# Mutating a minibinder against a toluene dioxygenase ferredoxin

Target, the toluene 1,2-dioxygenase system ferredoxin subunit from a BD1-7 clade bacterium: MAFYPLERLINLKDGYRQTFVVNHKELMLVQVAGEHFVFQATCPHKHWPLMAGKIIGKTIECAKHGAQFSMETGLIATDDCSVDCGGLLVRPVVYEGAQIGIDVPASD

Starting binder, 81 residues: QEFSLEELVRILMREARENPERMRMVAEAAAASGSADGALARPIIRALLAGKFPPEELAELLKQPEYRRAMNRFVRRLRRQ

The predicted pose of the binder on its target:
Amino acid sequence: MAFYPLERLINLKDGYRQTFVVNHKELMLVQVAGEHFVFQATCPHKHWPLMAGKIIGKTIECAKHGAQFSMETGLIATDDCSVDCGGLLVRPVVYEGAQIGIDVPASD
Amino acid sequence: QEFSLEELVRILMREARENPERMRMVAEAAAASGSADGALARPIIRALLAGKFPPEELAELLKQPEYRRAMNRFVRRLRRQ
Repeated sequence: MAFYPLERLINLKDGYRQTFVVNHKELMLVQVAGEHFVFQATCPHKHWPLMAGKIIGKTIECAKHGAQFSMETGLIATDDCSVDCGGLLVRPVVYEGAQIGIDVPASD
Repeated sequence: QEFSLEELVRILMREARENPERMRMVAEAAAASGSADGALARPIIRALLAGKFPPEELAELLKQPEYRRAMNRFVRRLRRQ
């Protein structure tokens, strides 16, 4: 595993949200209530962008369909999801120096 | 008590080496209380405890007033009985 930096700590504050492309996957970094979360930037149900989504506590709500997912666990939090969409892909946050990022597989 | 930048770096590096579990406990509790200083401190402490924060890079970060304040508060909490 190798550290892939996403952002500098000095650029982070509550309300921060931004997307990044990492190994052809679009990920979203957010800060809410002093906590950081990294997860796939598209809703797993219909691939709608989550950047427009509403954050409620530790959940993000897809603007298109209202499906809610835990940014912490990736588990669906909506009671009435009628589709088996699995969960939101969540990446463990890593801190290294004055940077925040994720671990990615190292090239062999 | 306000610590100088050099003192803060020295104390933080030493405590991460000598008292890592106490540092972790204090950092997580401060952040869980919802304080702004705790939120700034937790990423720094996590990187220090992982051995992934060079002291010169820490010194550069602590030139920012909000981080210096957060680390002063963290060290004071670390020293309380």

The target site spans helical Leu9 and Ile10, strand residues Glu35, His36, Tyr95 and Glu96, and loop residues Leu12, Asp14, Ala33, Gly34, Gly97 and Ala98. Every structure and binding verdict here comes from prediction, not measurement.

Mutations are always in the binder. The baseline is the best design so far, initially the starting one.

## Trial 1: L40I and P43N

Problem: In helix 3, Leu40 makes no lasting contact, while Pro43 rests against target Leu9 and Tyr95. What do isoleucine and asparagine change?

Solution: The variant underperforms in silico. Ile40 meets target Gly34, and Asn43 hydrogen-bonds to Tyr95 and the Gly34 backbone. The binder shifts, and losing helix 4's contacts with target Ala98 may offset these gains.

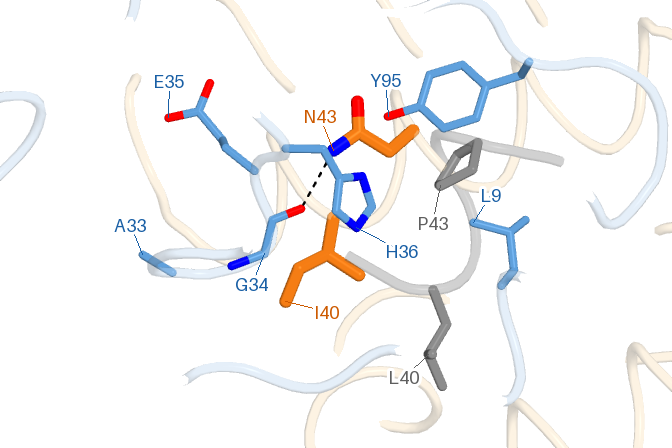
P43N and L40I near target Gly34 and Tyr95, with old side chains gray, new ones orange and target residues blue. The close-ups each come from a single predicted structure, whose polar contacts are dashed; only those that persist from model to model count as bonds in the text.

## Trial 2: F53I and Q64N

Problem: Loop residue Phe53 lies against target Gly97 and Ala98, and loop residue Gln64 grazes target Ile10. Can smaller side chains serve?

Solution: The pair is expected to reduce affinity sharply. No reliable pose emerges; branched isoleucine may fit this loop less well than a flat ring.

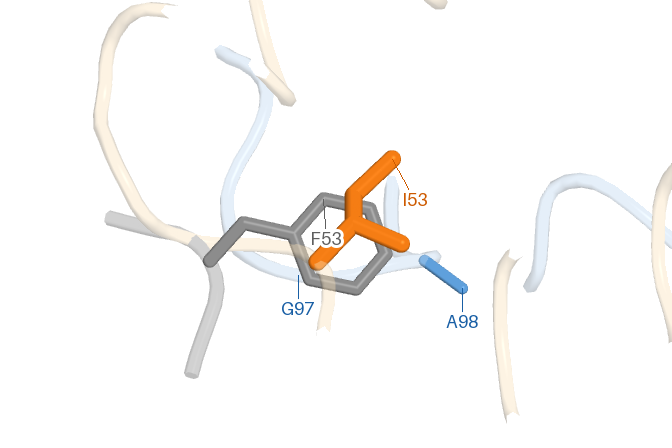
F53I beside target Gly97 and Ala98.

## Trial 3: K52R and E57F

Problem: Loop residue Lys52 contacts target Glu96 and bonds backbone-to-backbone with Gly97. Glu57, in helix 4, hydrogen-bonds to target Ala98's backbone. How do arginine and phenylalanine fare?

Solution: They badly underperform in silico, leaving the pose uncertain. Phenylalanine cannot make glutamate's hydrogen bond, which may contribute.

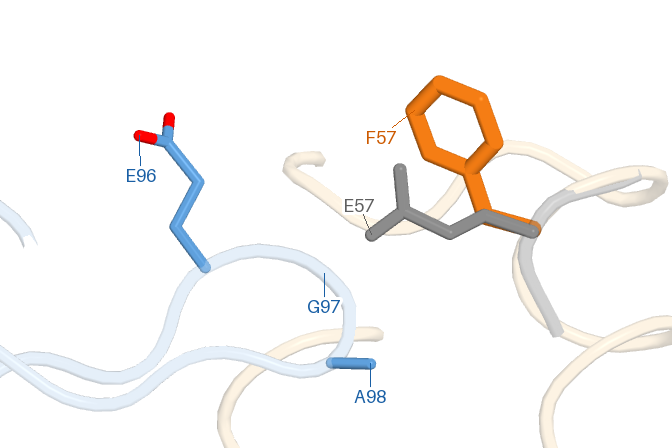
E57F, overlaid on the earlier pose, near target Glu96, Gly97 and Ala98.

## Trial 4: A39K and A47I

Problem: In helix 3, Ala39 skims target Gly34 and Ala47 sits against target Tyr95. Is there room for more bulk?

Solution: Reduced affinity is expected. The binder cannot be placed reliably, so crowding is only a guess.

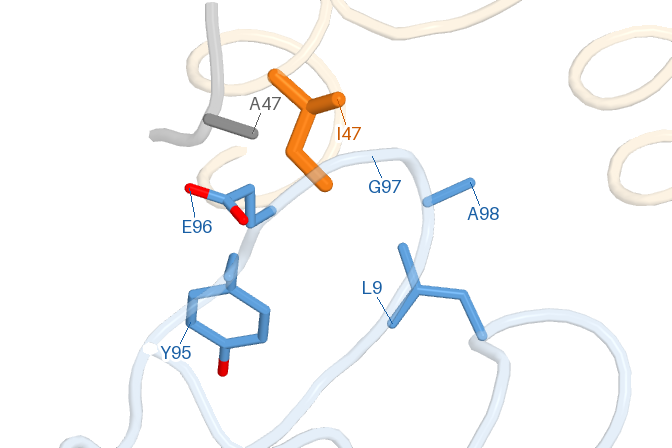
A47I near target Leu9 and Tyr95.

## Trial 5: A39L and K52R

Problem: Ala39 borders target Gly34, while Lys52 meets target Glu96 and Gly97. What about leucine and arginine?

Solution: This design underperforms in silico. Leu39 only brushes target Asp14 and Gly34. Arg52 keeps the backbone bond, contacts target Val94 and Tyr95, and forms salt bridges with Glu96 and Asp103. These attractive contacts do not explain the setback.

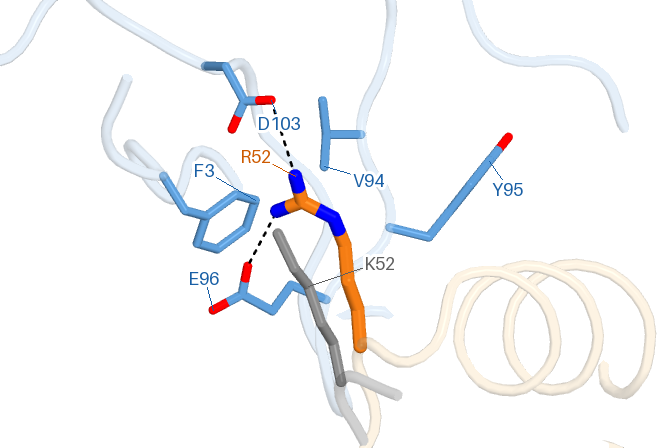
K52R among target Val94, Tyr95, Glu96 and Asp103.

## Trial 6: K52R and F53E

Problem: Lys52 and Phe53 together cover target Glu96 through Ala98. What if they become arginine and glutamate?

Solution: A large reduction in affinity is expected, and the pose is unresolved. Arg52 allowed a defined pose in trial 5, so suspicion falls on replacing the nonpolar ring with a charge.

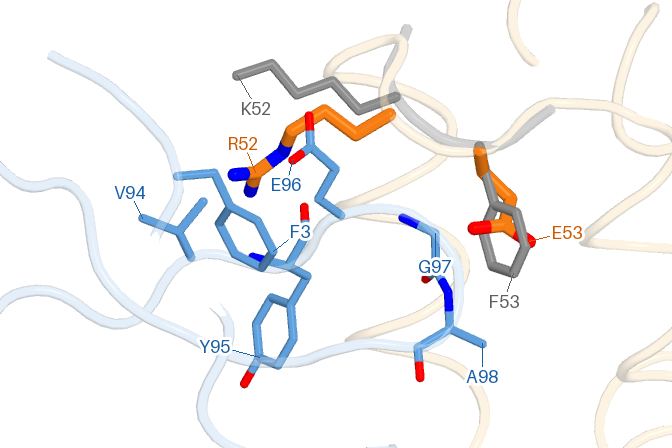
F53E and K52R, overlaid on the earlier pose, along target Glu96, Gly97 and Ala98.

## Trial 7: R46Q and Y67E

Problem: Arg46, in helix 3, leans on target Tyr95. Tyr67, in helix 5, contacts target Leu9 and Ile10 and hydrogen-bonds to Leu9's backbone. Do glutamine and glutamate suit these spots?

Solution: The variant underperforms in silico. Gln46 still meets target Tyr95, but Glu67 merely grazes Ile10, and Pro43 leaves Leu9 and Tyr95. Lost packing and the missing bond plausibly outweigh new contacts elsewhere.

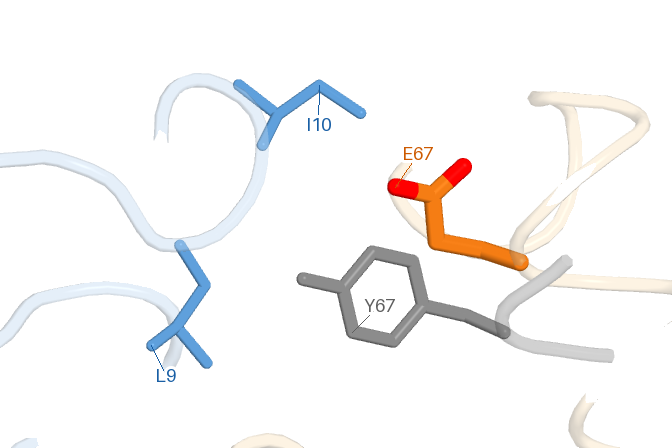
Y67E beside target Leu9 and Ile10.

## Trial 8: K52L and E57G

Problem: Lys52 adjoins target Glu96, and Glu57 bonds to target Ala98. What follows from leucine and glycine?

Solution: The pair is expected to reduce affinity greatly, and no dependable pose results. Leucine offers the acidic Glu96 no countercharge, and glycine may loosen helix 4.

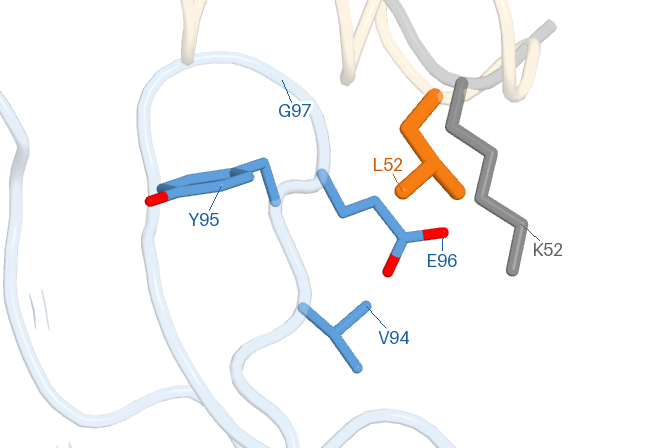
K52L, overlaid on the earlier pose, near target Glu96 and Gly97.

## Trial 9: P43N and Y67K

Problem: Pro43 contacts target Leu9 and Tyr95, while Tyr67 engages target Leu9 and Ile10. How do asparagine and lysine compare?

Solution: They strongly outperform the baseline in silico, and both are carried forward. Asn43 hydrogen-bonds to target Gly34's backbone and nestles against His36 and Tyr95; Lys67 bonds to target Leu12's backbone. As the binder shifts, Gly51 takes over the bond to target Gly97, and Glu57 loses its bond to Ala98. P43N also appeared in trial 1, so the gain may depend on Lys67 or on the pairing.

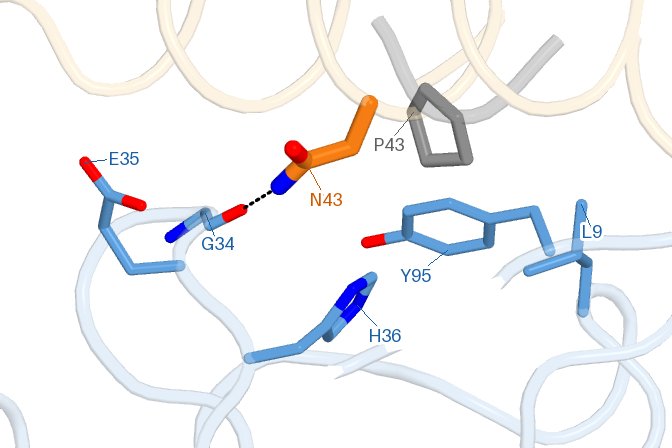
P43N among target Gly34, His36 and Tyr95.

## Trial 10: R46A and F53L

Problem: Arg46 rests on target Tyr95, and Phe53 now spans target Leu9, Gly97 and Ala98. Are alanine and leucine enough?

Solution: This variant heavily underperforms in silico. Its placement is uncertain, but trimming both side chains probably removes useful packing.

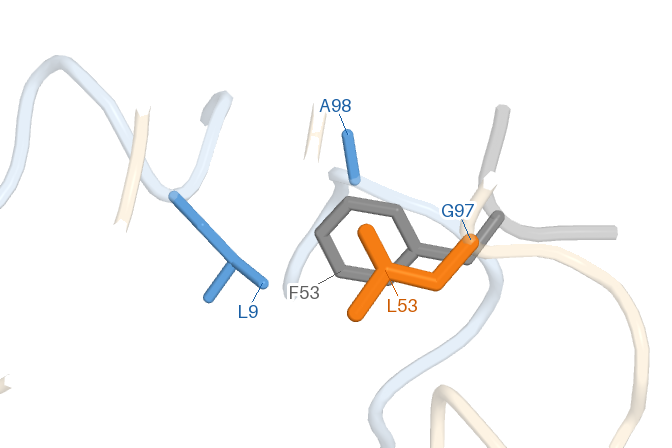
F53L near target Leu9, Gly97 and Ala98.

## Trial 11: N43Q and A50R

Problem: Asn43 bonds to target Gly34, and Ala50, in helix 3, lightly touches target Tyr95 and Glu96. What does extra length do?

Solution: It is expected to reduce affinity markedly. Arg50 reaches target Tyr95, and Gln43 keeps its packing but loses the Gly34 bond. That bond may require asparagine's shorter reach.

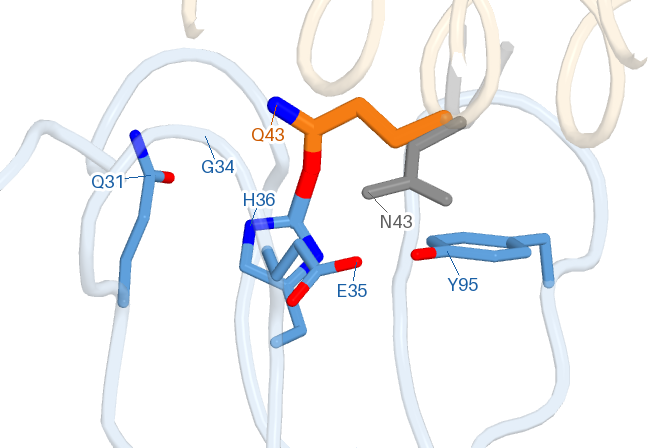
N43Q near target Gly34, His36 and Tyr95.

## Trial 12: E57Q and K67I

Problem: Glu57 lies against target Ala98, and Lys67 bonds to target Leu12. What happens when both lose their charge?

Solution: The design underperforms in silico by a wide margin, with no trustworthy pose. Isoleucine's side chain cannot donate a hydrogen bond, a plausible cause.

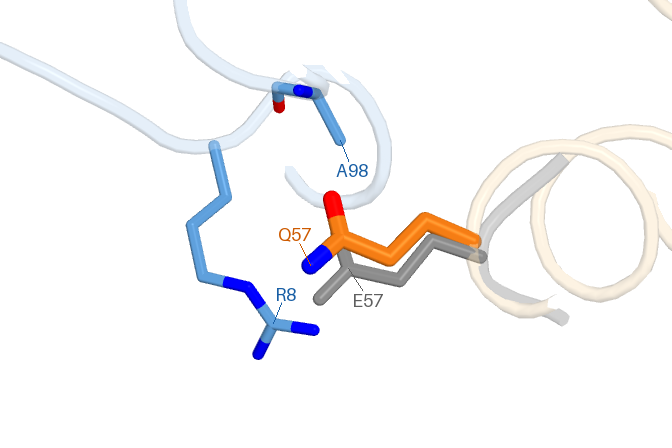
E57Q, overlaid on the earlier pose, near target Arg8 and Ala98.

## Trial 13: A36F and K52E

Problem: Ala36, in helix 3, touches target Ala33, and Lys52 now forms a salt bridge with target Glu96. How do a ring and a reversed charge fare?

Solution: The pair is expected to reduce affinity. Phe36 spreads over target Asp14, Ala33 and Gly34, but Glu52 loses the bridge, and Gly51's bond to target Gly97 disappears. Repulsion from Glu96 may be responsible.

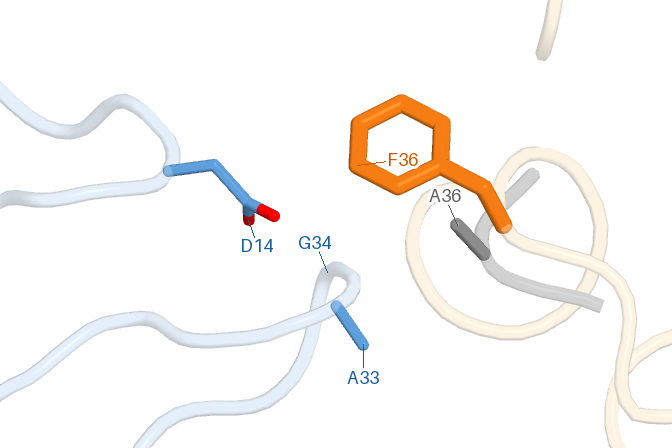
A36F beside target Asp14, Ala33 and Gly34.

## Trial 14: A36R and L40I

Problem: Ala36 contacts target Ala33, while Leu40 just reaches target Gly34. What do arginine and isoleucine bring?

Solution: They are expected to enhance affinity, and both join the baseline. Arg36 keeps the Ala33 contact and adds a salt bridge with target Asp14, while Asn43 gains a bond to target Tyr95. Ile40 remains peripheral, making the bridge the likelier, though unisolated, explanation.

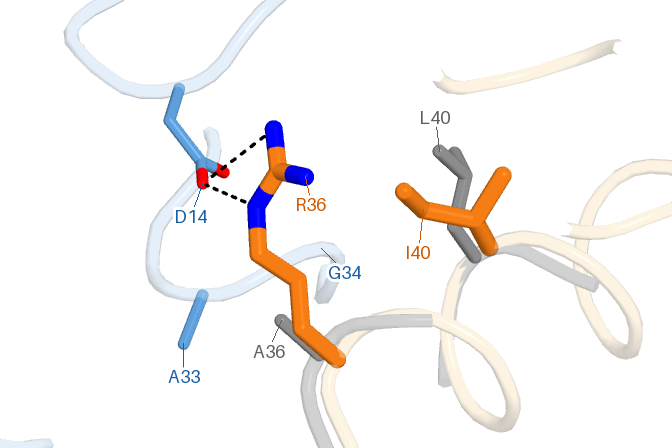
A36R and L40I near target Asp14, Ala33 and Gly34.

## Trial 15: F53M and Q64I

Problem: Phe53 covers target Leu9, Gly97 and Ala98, and Gln64 now hydrogen-bonds to target Ile10's backbone. Can methionine and isoleucine substitute?

Solution: The variant severely underperforms in silico. Met53 loses target Leu9, and Ile64 touches Ile10 without bonding. Either loss could matter.

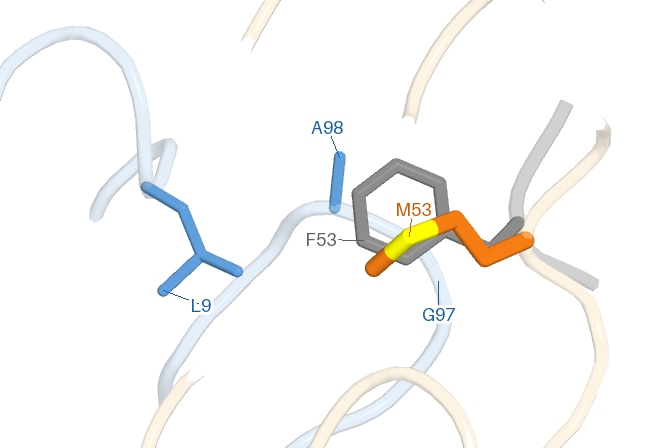
F53M near target Leu9, Gly97 and Ala98.

## Trial 16: R36L and F53W

Problem: Arg36 pairs with target Asp14, and Phe53 sits against target Leu9, Gly97 and Ala98. What about leucine and tryptophan?

Solution: A steep reduction in affinity is expected. Leu36 retains target Ala33 but forfeits the salt bridge, a likely cost. Trp53 touches the same residues as phenylalanine, though its bulk may fit less well.

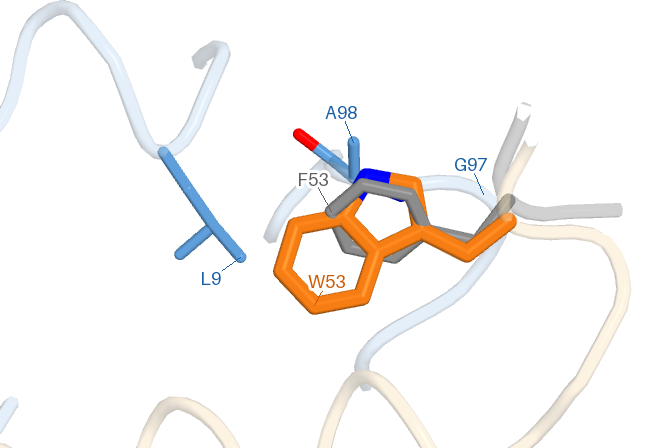
F53W against target Leu9, Gly97 and Ala98.

## The resulting design

The best design comes from trial 14 and carries A36R, L40I, P43N and Y67K. It far outperforms the start in silico, with a confidently predicted interface.

Final sequence: QEFSLEELVRILMREARENPERMRMVAEAAAASGSRDGAIARNIIRALLAGKFPPEELAELLKQPEKRRAMNRFVRRLRRQ

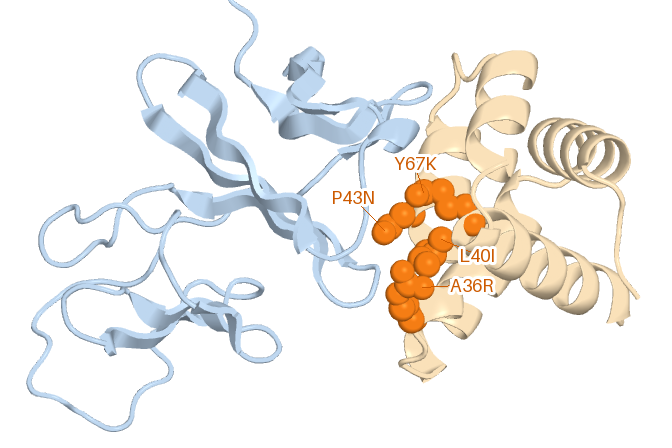
The final complex, with the target pale blue, the binder pale orange and side chains that differ from the start as orange spheres.

## What this target wants

Because mutations came in pairs, individual preferences are inferences. The predictions favor positive binder residues opposite the target's acids: Arg36 at Asp14 and Lys52 at Glu96. They also favor polar side chains that reach the target's backbone: Asn43 to Gly34, Gln64 to Ile10 and Lys67 to Leu12, with Gly51 bonding backbone-to-backbone with Gly97.

For packing, they favor Phe53 over target Leu9, Gly97 and Ala98; every variant replacing it fares far worse. Asn43, Arg46 and Ala47 surround target Tyr95, while Glu57 meets target Ala98 and Leu61 meets target Leu9 and Ile10.

The predictions argue against enlarging the binder's alanines at 39, 47 and 50, lengthening Asn43, placing an acid at 52, or trading backbone hydrogen bonds for nonpolar contact.